# Substitutions in a nanobody against an archaeal Lrp/AsnC family regulator

The target was an Lrp/AsnC family transcriptional regulator from Archaea.

Target sequence: MGQVFGGFITAVIGLKVDTGHIDNIARLLRESPNVEDLFLVTGDLDLILKVKFLNYKDLKEFILEKVGKLEGIQDTSTMIVVAPYKERGVMLSEK

Starting nanobody (VHH), numbered sequentially along the chain: EVQLVESGGGLVQPGGSLRLSCAASGFLFDIFSMSWVRQAPGKGLEWIGRINFKGNAYYNPSLKSLVTISRDNSKNTLYLQMNSLRAEDTATYYCARSASIRPDSIDGLDIWGQGTTVTVSS

The predicted pose of the binder on its target:
């Protein structure tokens, strides 16, 4: 039932960032209303965020103009959510 | 509707150069890393390189001196420039969309083209 407001584009974005910039980047990105989740993670990425936008134009601008312009961003990995099966502990799609 | 279409393959003489193109449609090309992969006859897939959303390229070390990857986001097109070609560069060349940040891996490639064949022969 958590997806009753369907029509959002949900994306999961991984960021590779310069070590000295992690906290500043996280601080800036957590302020965006489109960022629902933001995590510092282990592995090949540094930050993972889940974002929601009403259209692809705004998603593209966020990635290119907000994220891509931050000092310390080396790379991004963007995954568009095709079907949200469960989100924030709420089952969303029937199987 | 998501498509990658390679072109520019063909016969080329040893020592020659060739530029391959990959036309993308049906997705936001600008925000994705894109990769080139090749497969020589009877061989496995060999990752060539990746170009990220900012235009920074990462290459297979064994091919670094032979290839240059570029992109033109206004045309939704990925390019592979190959120089000083040899017979061992004969292969089918694929472009692919990268969902992974691993620069030397094929494991994160989720959308593939059908490939274009390059033959290096006298």
């Amino acid at each position: 039932m958590g997806q009753v407001f369907g029509g959002f584009i949900t994306a999961v974005i991984g960021l590779k960032v310069d070590t000295g910039h992690i906290d500043n980047i996280a601080r800036l990105l957590r302020e965006s209303p489109n960022v629902e989740d933001l995590f510092l993670v282990t592995g090949d990425l540094d930050l993972i965020l889940k974002v929601k936008f009403l259209n692809y134009k705004d998603l593209k601008e966020f990635i290119l103009e907000k994220v891509g312009k931050l000092e310390g961003i080396q790379d991004t990995s963007t995954m568009i959510v095709v079907a949200p099966y469960k989100e924030r502990g709420v089952m969303l799609s029937e199987k | 509707e998501v498509q990658l279409v390679e072109s520019g393959g063909g016969l080329v003489q040893p020592g020659g150069s060739l530029r391959l193109s990959c036309a993308a449609s049906g997705f936001l090309f600008d925000i994705f890393s894109m990769s080139w992969v090749r497969q020589a006859p009877g061989k496995g897939l060999e990752w060539i390189g990746r170009i990220n959303f900012k235009g920074n390229a990462y290459y297979n070390p064994s091919l670094k001196s032979l290839v240059t990857i570029s992109r033109d986001n206004s045309k939704n097109t990925l390019y592979l420039q190959m120089n000083s070609l040899r017979a061992e560069d004969t292969a089918t060349y694929y472009c692919a969309r990268s969902a992974s940040i691993r620069p030397d891996s094929i494991d994160g490639l989720d959308i593939w083209g059908q490939g274009t064949t390059v033959t290096v022969s006298s």

All structures were computer models, and effects on binding were predicted from them rather than measured.

## Step 1: D30Y+R102K

In the nanobody, Asp30 of CDR1 formed a salt bridge with target Lys60, and Arg102 of CDR3 formed one with target Asp44. The double substitution ranked far worse than the parent sequence and was discarded. The variant could not be placed reliably on the target. Losing the charge opposite Lys60 may have hurt, but this step did not separate the two changes.

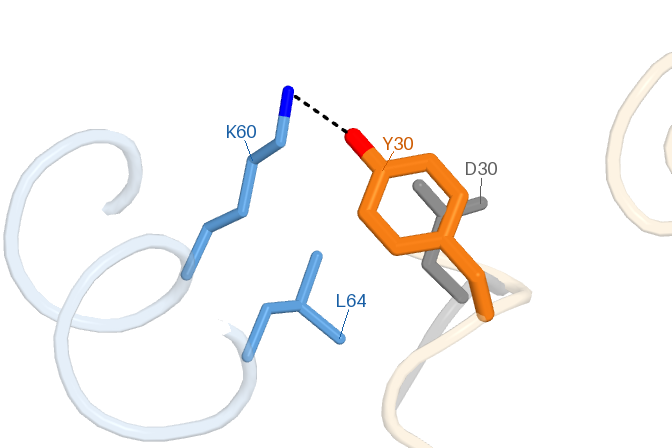
D30Y beside target Lys60 and Leu64, with the old side chain gray, the new one orange and target residues blue. In every panel, a dashed line is a polar contact in that particular model; the discussion ignores those that don't recur across predictions.

## Step 2: N52R+K54Q

Both CDR2 residues hydrogen-bonded to the target backbone, Asn52 at Gln74 and Lys54 at Gly68 and Ile73. Predicted binding was much weaker, and the pair was dropped. No dependable binding mode emerged. Backbone hydrogen bonds demand precise geometry, which side chains of different reach may not have supplied.

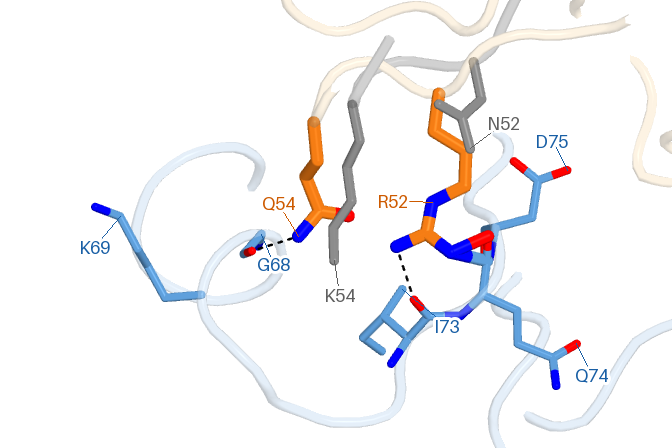
N52R+K54Q near target Gly68, Ile73, Gln74 and Asp75.

## Step 3: R102K

Arg102, the partner of target Asp44, was now replaced alone. The ranking was essentially unchanged, and arginine stayed. Lys102 made no persistent target contact, so the salt bridge appeared to contribute little. This pointed to D30Y as the main liability in step 1.

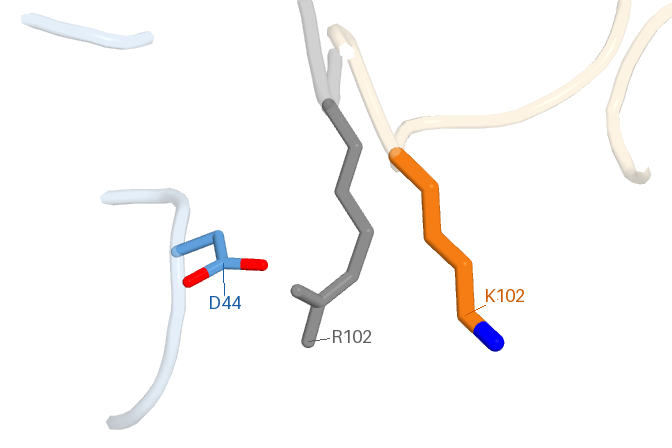
R102K opposite target Asp44.

## Step 4: F32Y+K54E

Phe32 in CDR1 grazed target Thr78 and Ile80, while Lys54 bonded to the backbone of target Gly68 and Ile73. The combination was predicted to impair binding severely and was rejected. Its contacts were uncertain. Glutamate cannot replace lysine as a donor to backbone carbonyls, a plausible cause, although K54E was not tested alone.

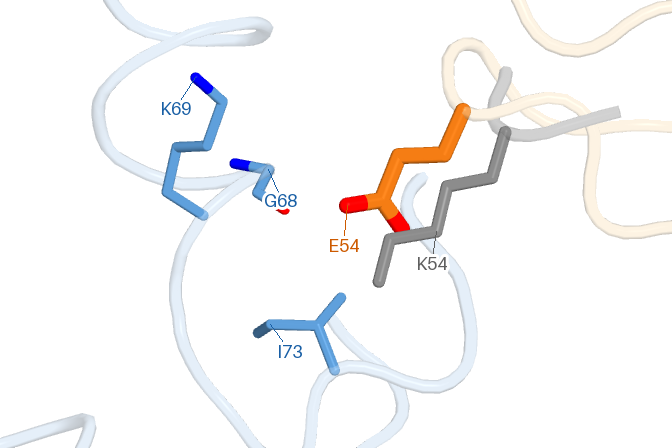
K54E beside target Gly68, Lys69 and Ile73.

## Step 5: F53R

Phe53 in CDR2 lay between a target helix (Ile63, Gly68) and strand (Asp75, Thr76). Arginine ranked far worse and was not kept. No convincing complex was obtained, perhaps because a flexible, charged side chain was a poor replacement for a ring in this partly nonpolar site.

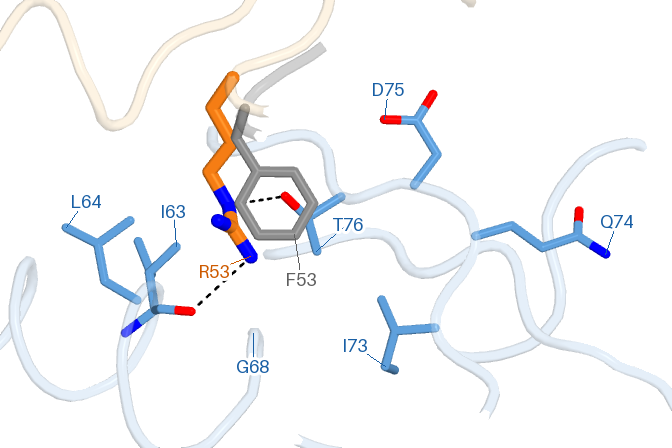
F53R among target Ile63, Gly68, Asp75 and Thr76.

## Step 6: S33D

Ser33 in CDR1 made only marginal contact with target Asp75 and Thr76. With aspartate, predicted binding was far weaker, so serine remained. The nanobody's position was unresolved, but a carboxylate so close to Asp75 would probably have been repelled.

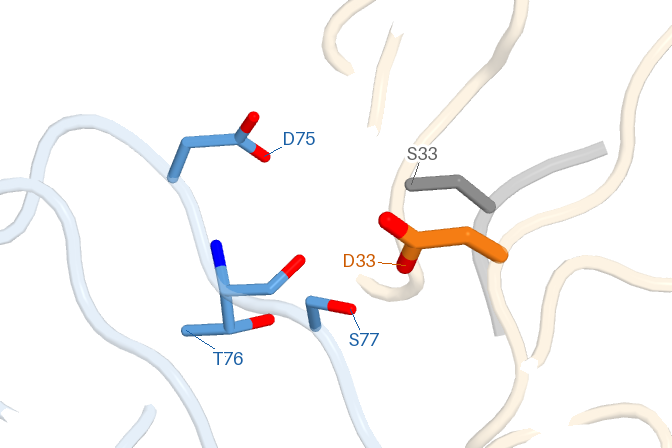
S33D next to target Asp75, Thr76 and Ser77.

## Step 7: F53Q

Glutamine replaced the Phe53 ring that rested on target Ile63, Gly68, Asp75 and Thr76. The variant ranked worse and was set aside. It too lacked a reliable placement. Since glutamine is neutral, the loss of nonpolar packing seemed costly even without an added charge.

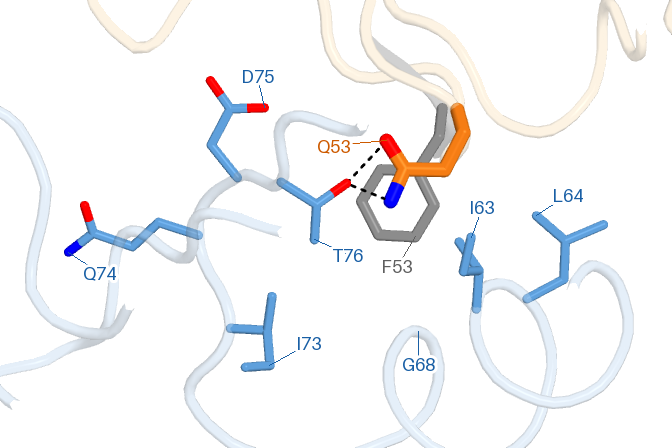
F53Q among target Ile63, Gly68, Asp75 and Thr76.

## Step 8: F32W+F53S

This step enlarged Phe32, at the edge of target Thr78 and Ile80, and shrank Phe53, between the target helix and strand. Together the substitutions were predicted to impair binding greatly, and neither was retained. New contacts could not be assigned. Serine probably left the ring's site unfilled, though the bulk of tryptophan may also have mattered.

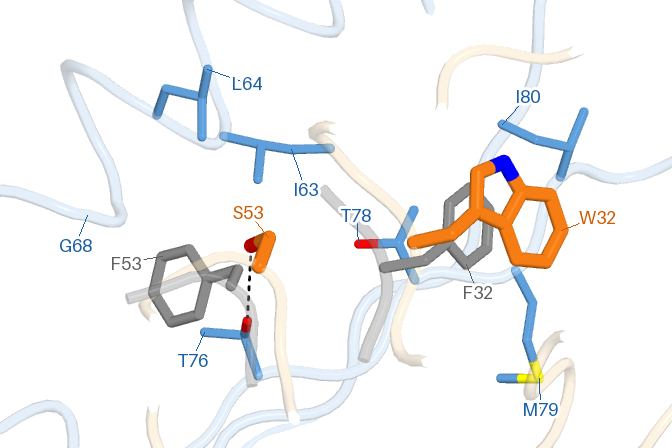
F32W+F53S with target Ile63, Gly68, Thr76, Thr78 and Ile80.

## Step 9: N52I+F53L

Asn52 bonded to the backbone of target Gln74 and, like neighbouring Phe53, leaned against target Asp75. The aliphatic pair ranked far worse, leaving the parent sequence in place. The modelled complex was unreliable. Isoleucine has no side-chain hydrogen-bond donor and leucine no flat ring, so either could have been responsible.

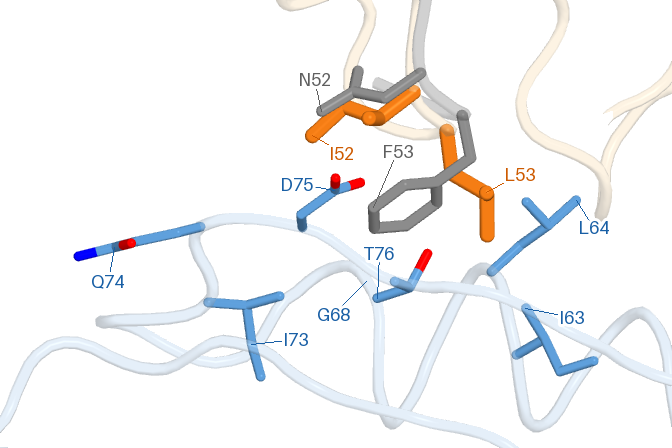
N52I+F53L near target Ile63, Gly68, Gln74 and Asp75.

## Step 10: R50L+S100I

Arg50 in CDR2 formed a salt bridge with target Asp75, and Ser100 in CDR3 brushed target Ser77. Predicted binding became much weaker, and both changes were discarded. No clear binding mode was found. Leucine could not pair with Asp75, a likely cost, but crowding by Ile100 was not excluded.

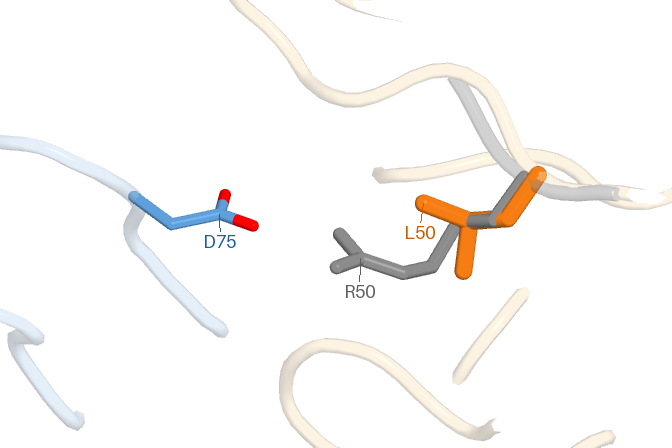
R50L opposite target Asp75.

## Step 11: F32Y+N56R

Phe32 lightly touched target Thr78 and Ile80, whereas Asn56 in CDR2 had no consistent target contact. This variant ranked better and became the parent sequence. Tyr32 kept the same light contacts, and Arg56 found no stable partner. Elsewhere, Asp30 gained packing against target Leu64, while Lys54 lost its packing against target Gly68. These shifts did not clearly explain the gain or assign it to either substitution. Tolerance of Tyr32 did, however, implicate K54E in step 4.

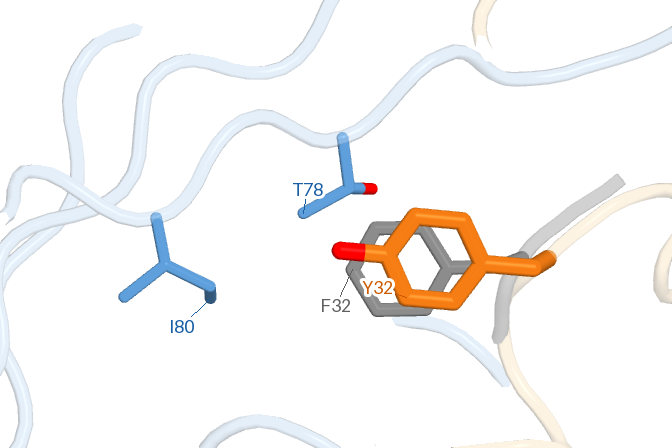
F32Y beside target Thr78 and Ile80.

## Step 12: D30E

Asp30 now rested against target Lys60 and Leu64 and formed a salt bridge with the lysine. Glutamate left predicted binding about the same and was not adopted at this step. Glu30 preserved the bridge and the Leu64 contact but no longer packed against Lys60. Charge apparently mattered more here than length.

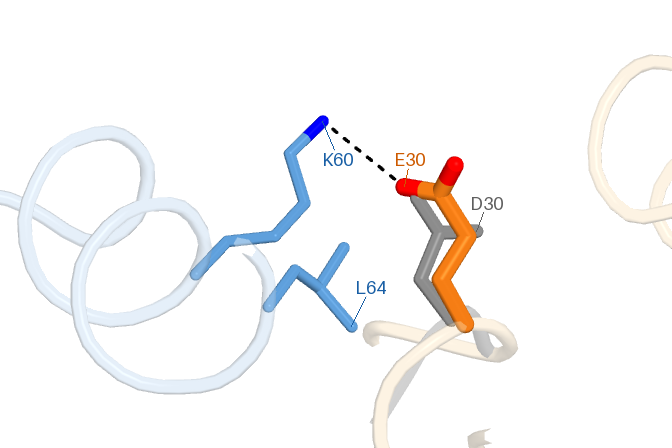
D30E beside target Lys60 and Leu64.

## Step 13: Y32L

Tyr32 sat in glancing contact with target Thr78 and Ile80. Leucine was predicted to impair binding, so tyrosine was retained. The variant had no trustworthy placement. Such slight contacts hardly accounted for the loss; an aromatic ring may instead have supported the shape of CDR1.

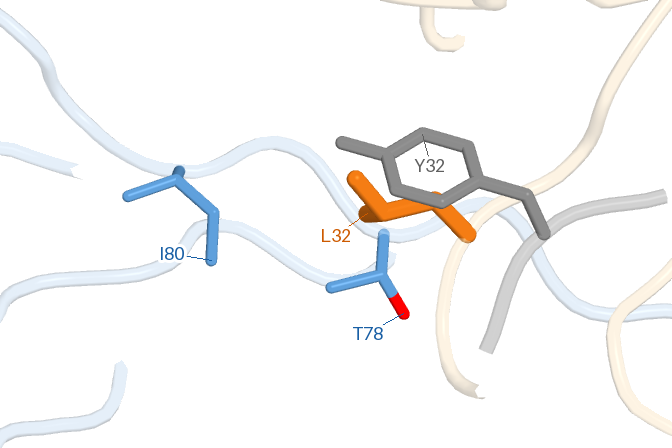
Y32L beside target Thr78 and Ile80.

## Step 14: F53W+A99T

Phe53 contacted target Ile63, Gly68, Ile73, Asp75 and Thr76, and the backbone of Ala99 in CDR3 hydrogen-bonded to target Ser77. The pair ranked worse and was dropped. Trp53 exchanged Ile63 for target Leu64, while Thr99 kept the backbone bond and reached target Met79. Asn52 gained a hydrogen bond to Asp75, and Lys54 regained packing against Gly68 but lost its bond to Ile73. The larger ring may have displaced CDR2, although an effect of threonine could not be ruled out.

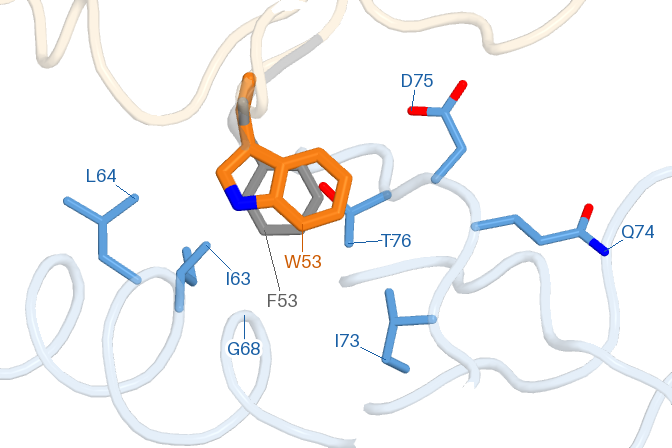
F53W among target Ile63, Leu64, Gly68, Ile73 and Asp75.

## Step 15: A99L

Ala99, bonded through its backbone to target Ser77, was changed alone. Predicted binding was stronger, and leucine entered the parent sequence. Leu99 kept that bond without adding contacts, and the nanobody's Ile101 stopped packing against Ser77. The contacts left the gain unexplained, though leucine may have steadied CDR3.

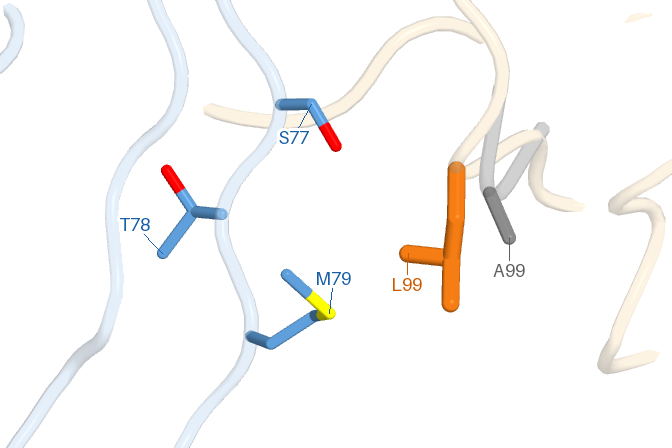
A99L near target Ser77, Thr78 and Met79.

## Step 16: D30E+D104G

Asp30 paired with target Lys60 and touched target Leu64, while Asp104 in CDR3 had no lasting contact. The combination was predicted to improve binding and was carried forward. Glu30 kept the aspartate's contacts, Gly104 made no steady ones, and Lys54 again packed against target Gly68. Because D30E alone had been neutral in an earlier parent sequence, D104G was the likelier contributor, perhaps through loop flexibility or reduced negative charge, but it was never tested separately.

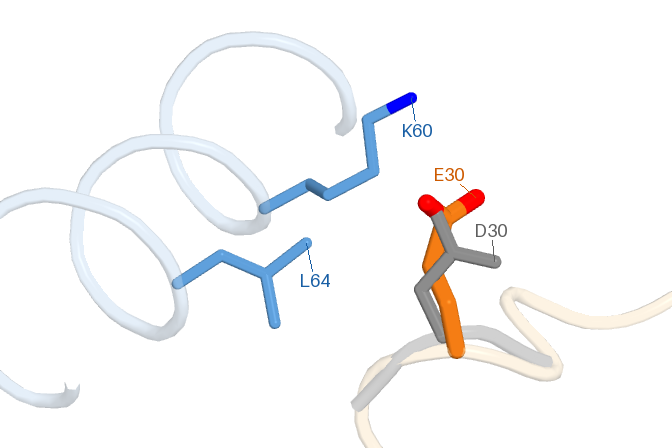
D30E with target Lys60 and Leu64.

## Final design: D30E+F32Y+N56R+A99L+D104G

The best design ranked far better than the starting nanobody, and its interface was predicted with moderate confidence.

Final sequence: EVQLVESGGGLVQPGGSLRLSCAASGFLFEIYSMSWVRQAPGKGLEWIGRINFKGRAYYNPSLKSLVTISRDNSKNTLYLQMNSLRAEDTATYYCARSLSIRPGSIDGLDIWGQGTTVTVSS

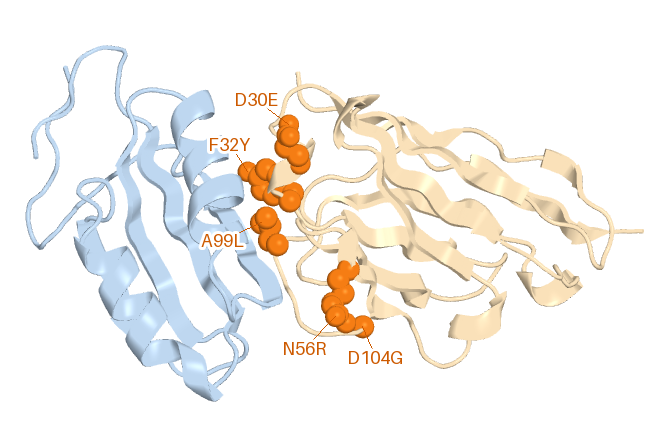
The final complex, with the target pale blue, the nanobody pale orange and side chains differing from the start as orange spheres.

## What the predictions favored

The modelled interface centred on nonpolar packing by nanobody Ile31 and Phe53 across the target's Ile63 helix and neighbouring strand, flanked by nanobody Leu28 and Ile101. Of these, only Phe53 was varied, and every variant lacking it ranked worse, though several carried a second substitution.

Around this core, the predictions favored an acidic residue at nanobody position 30 facing target Lys60, Arg50 facing target Asp75, and hydrogen-bonding Asn52 and Lys54 facing the target backbone. Evidence for the last three came only from paired substitutions. Position 32 preferred an aromatic ring, position 99 preferred leucine to alanine, and position 102 accepted arginine or lysine. Arg56 and Gly104 accompanied gains without steadily touching the target.

The predictions argued against placing an acid at nanobody position 33 or 54, removing the charge at 30 or 50, or replacing the phenylalanine at 53.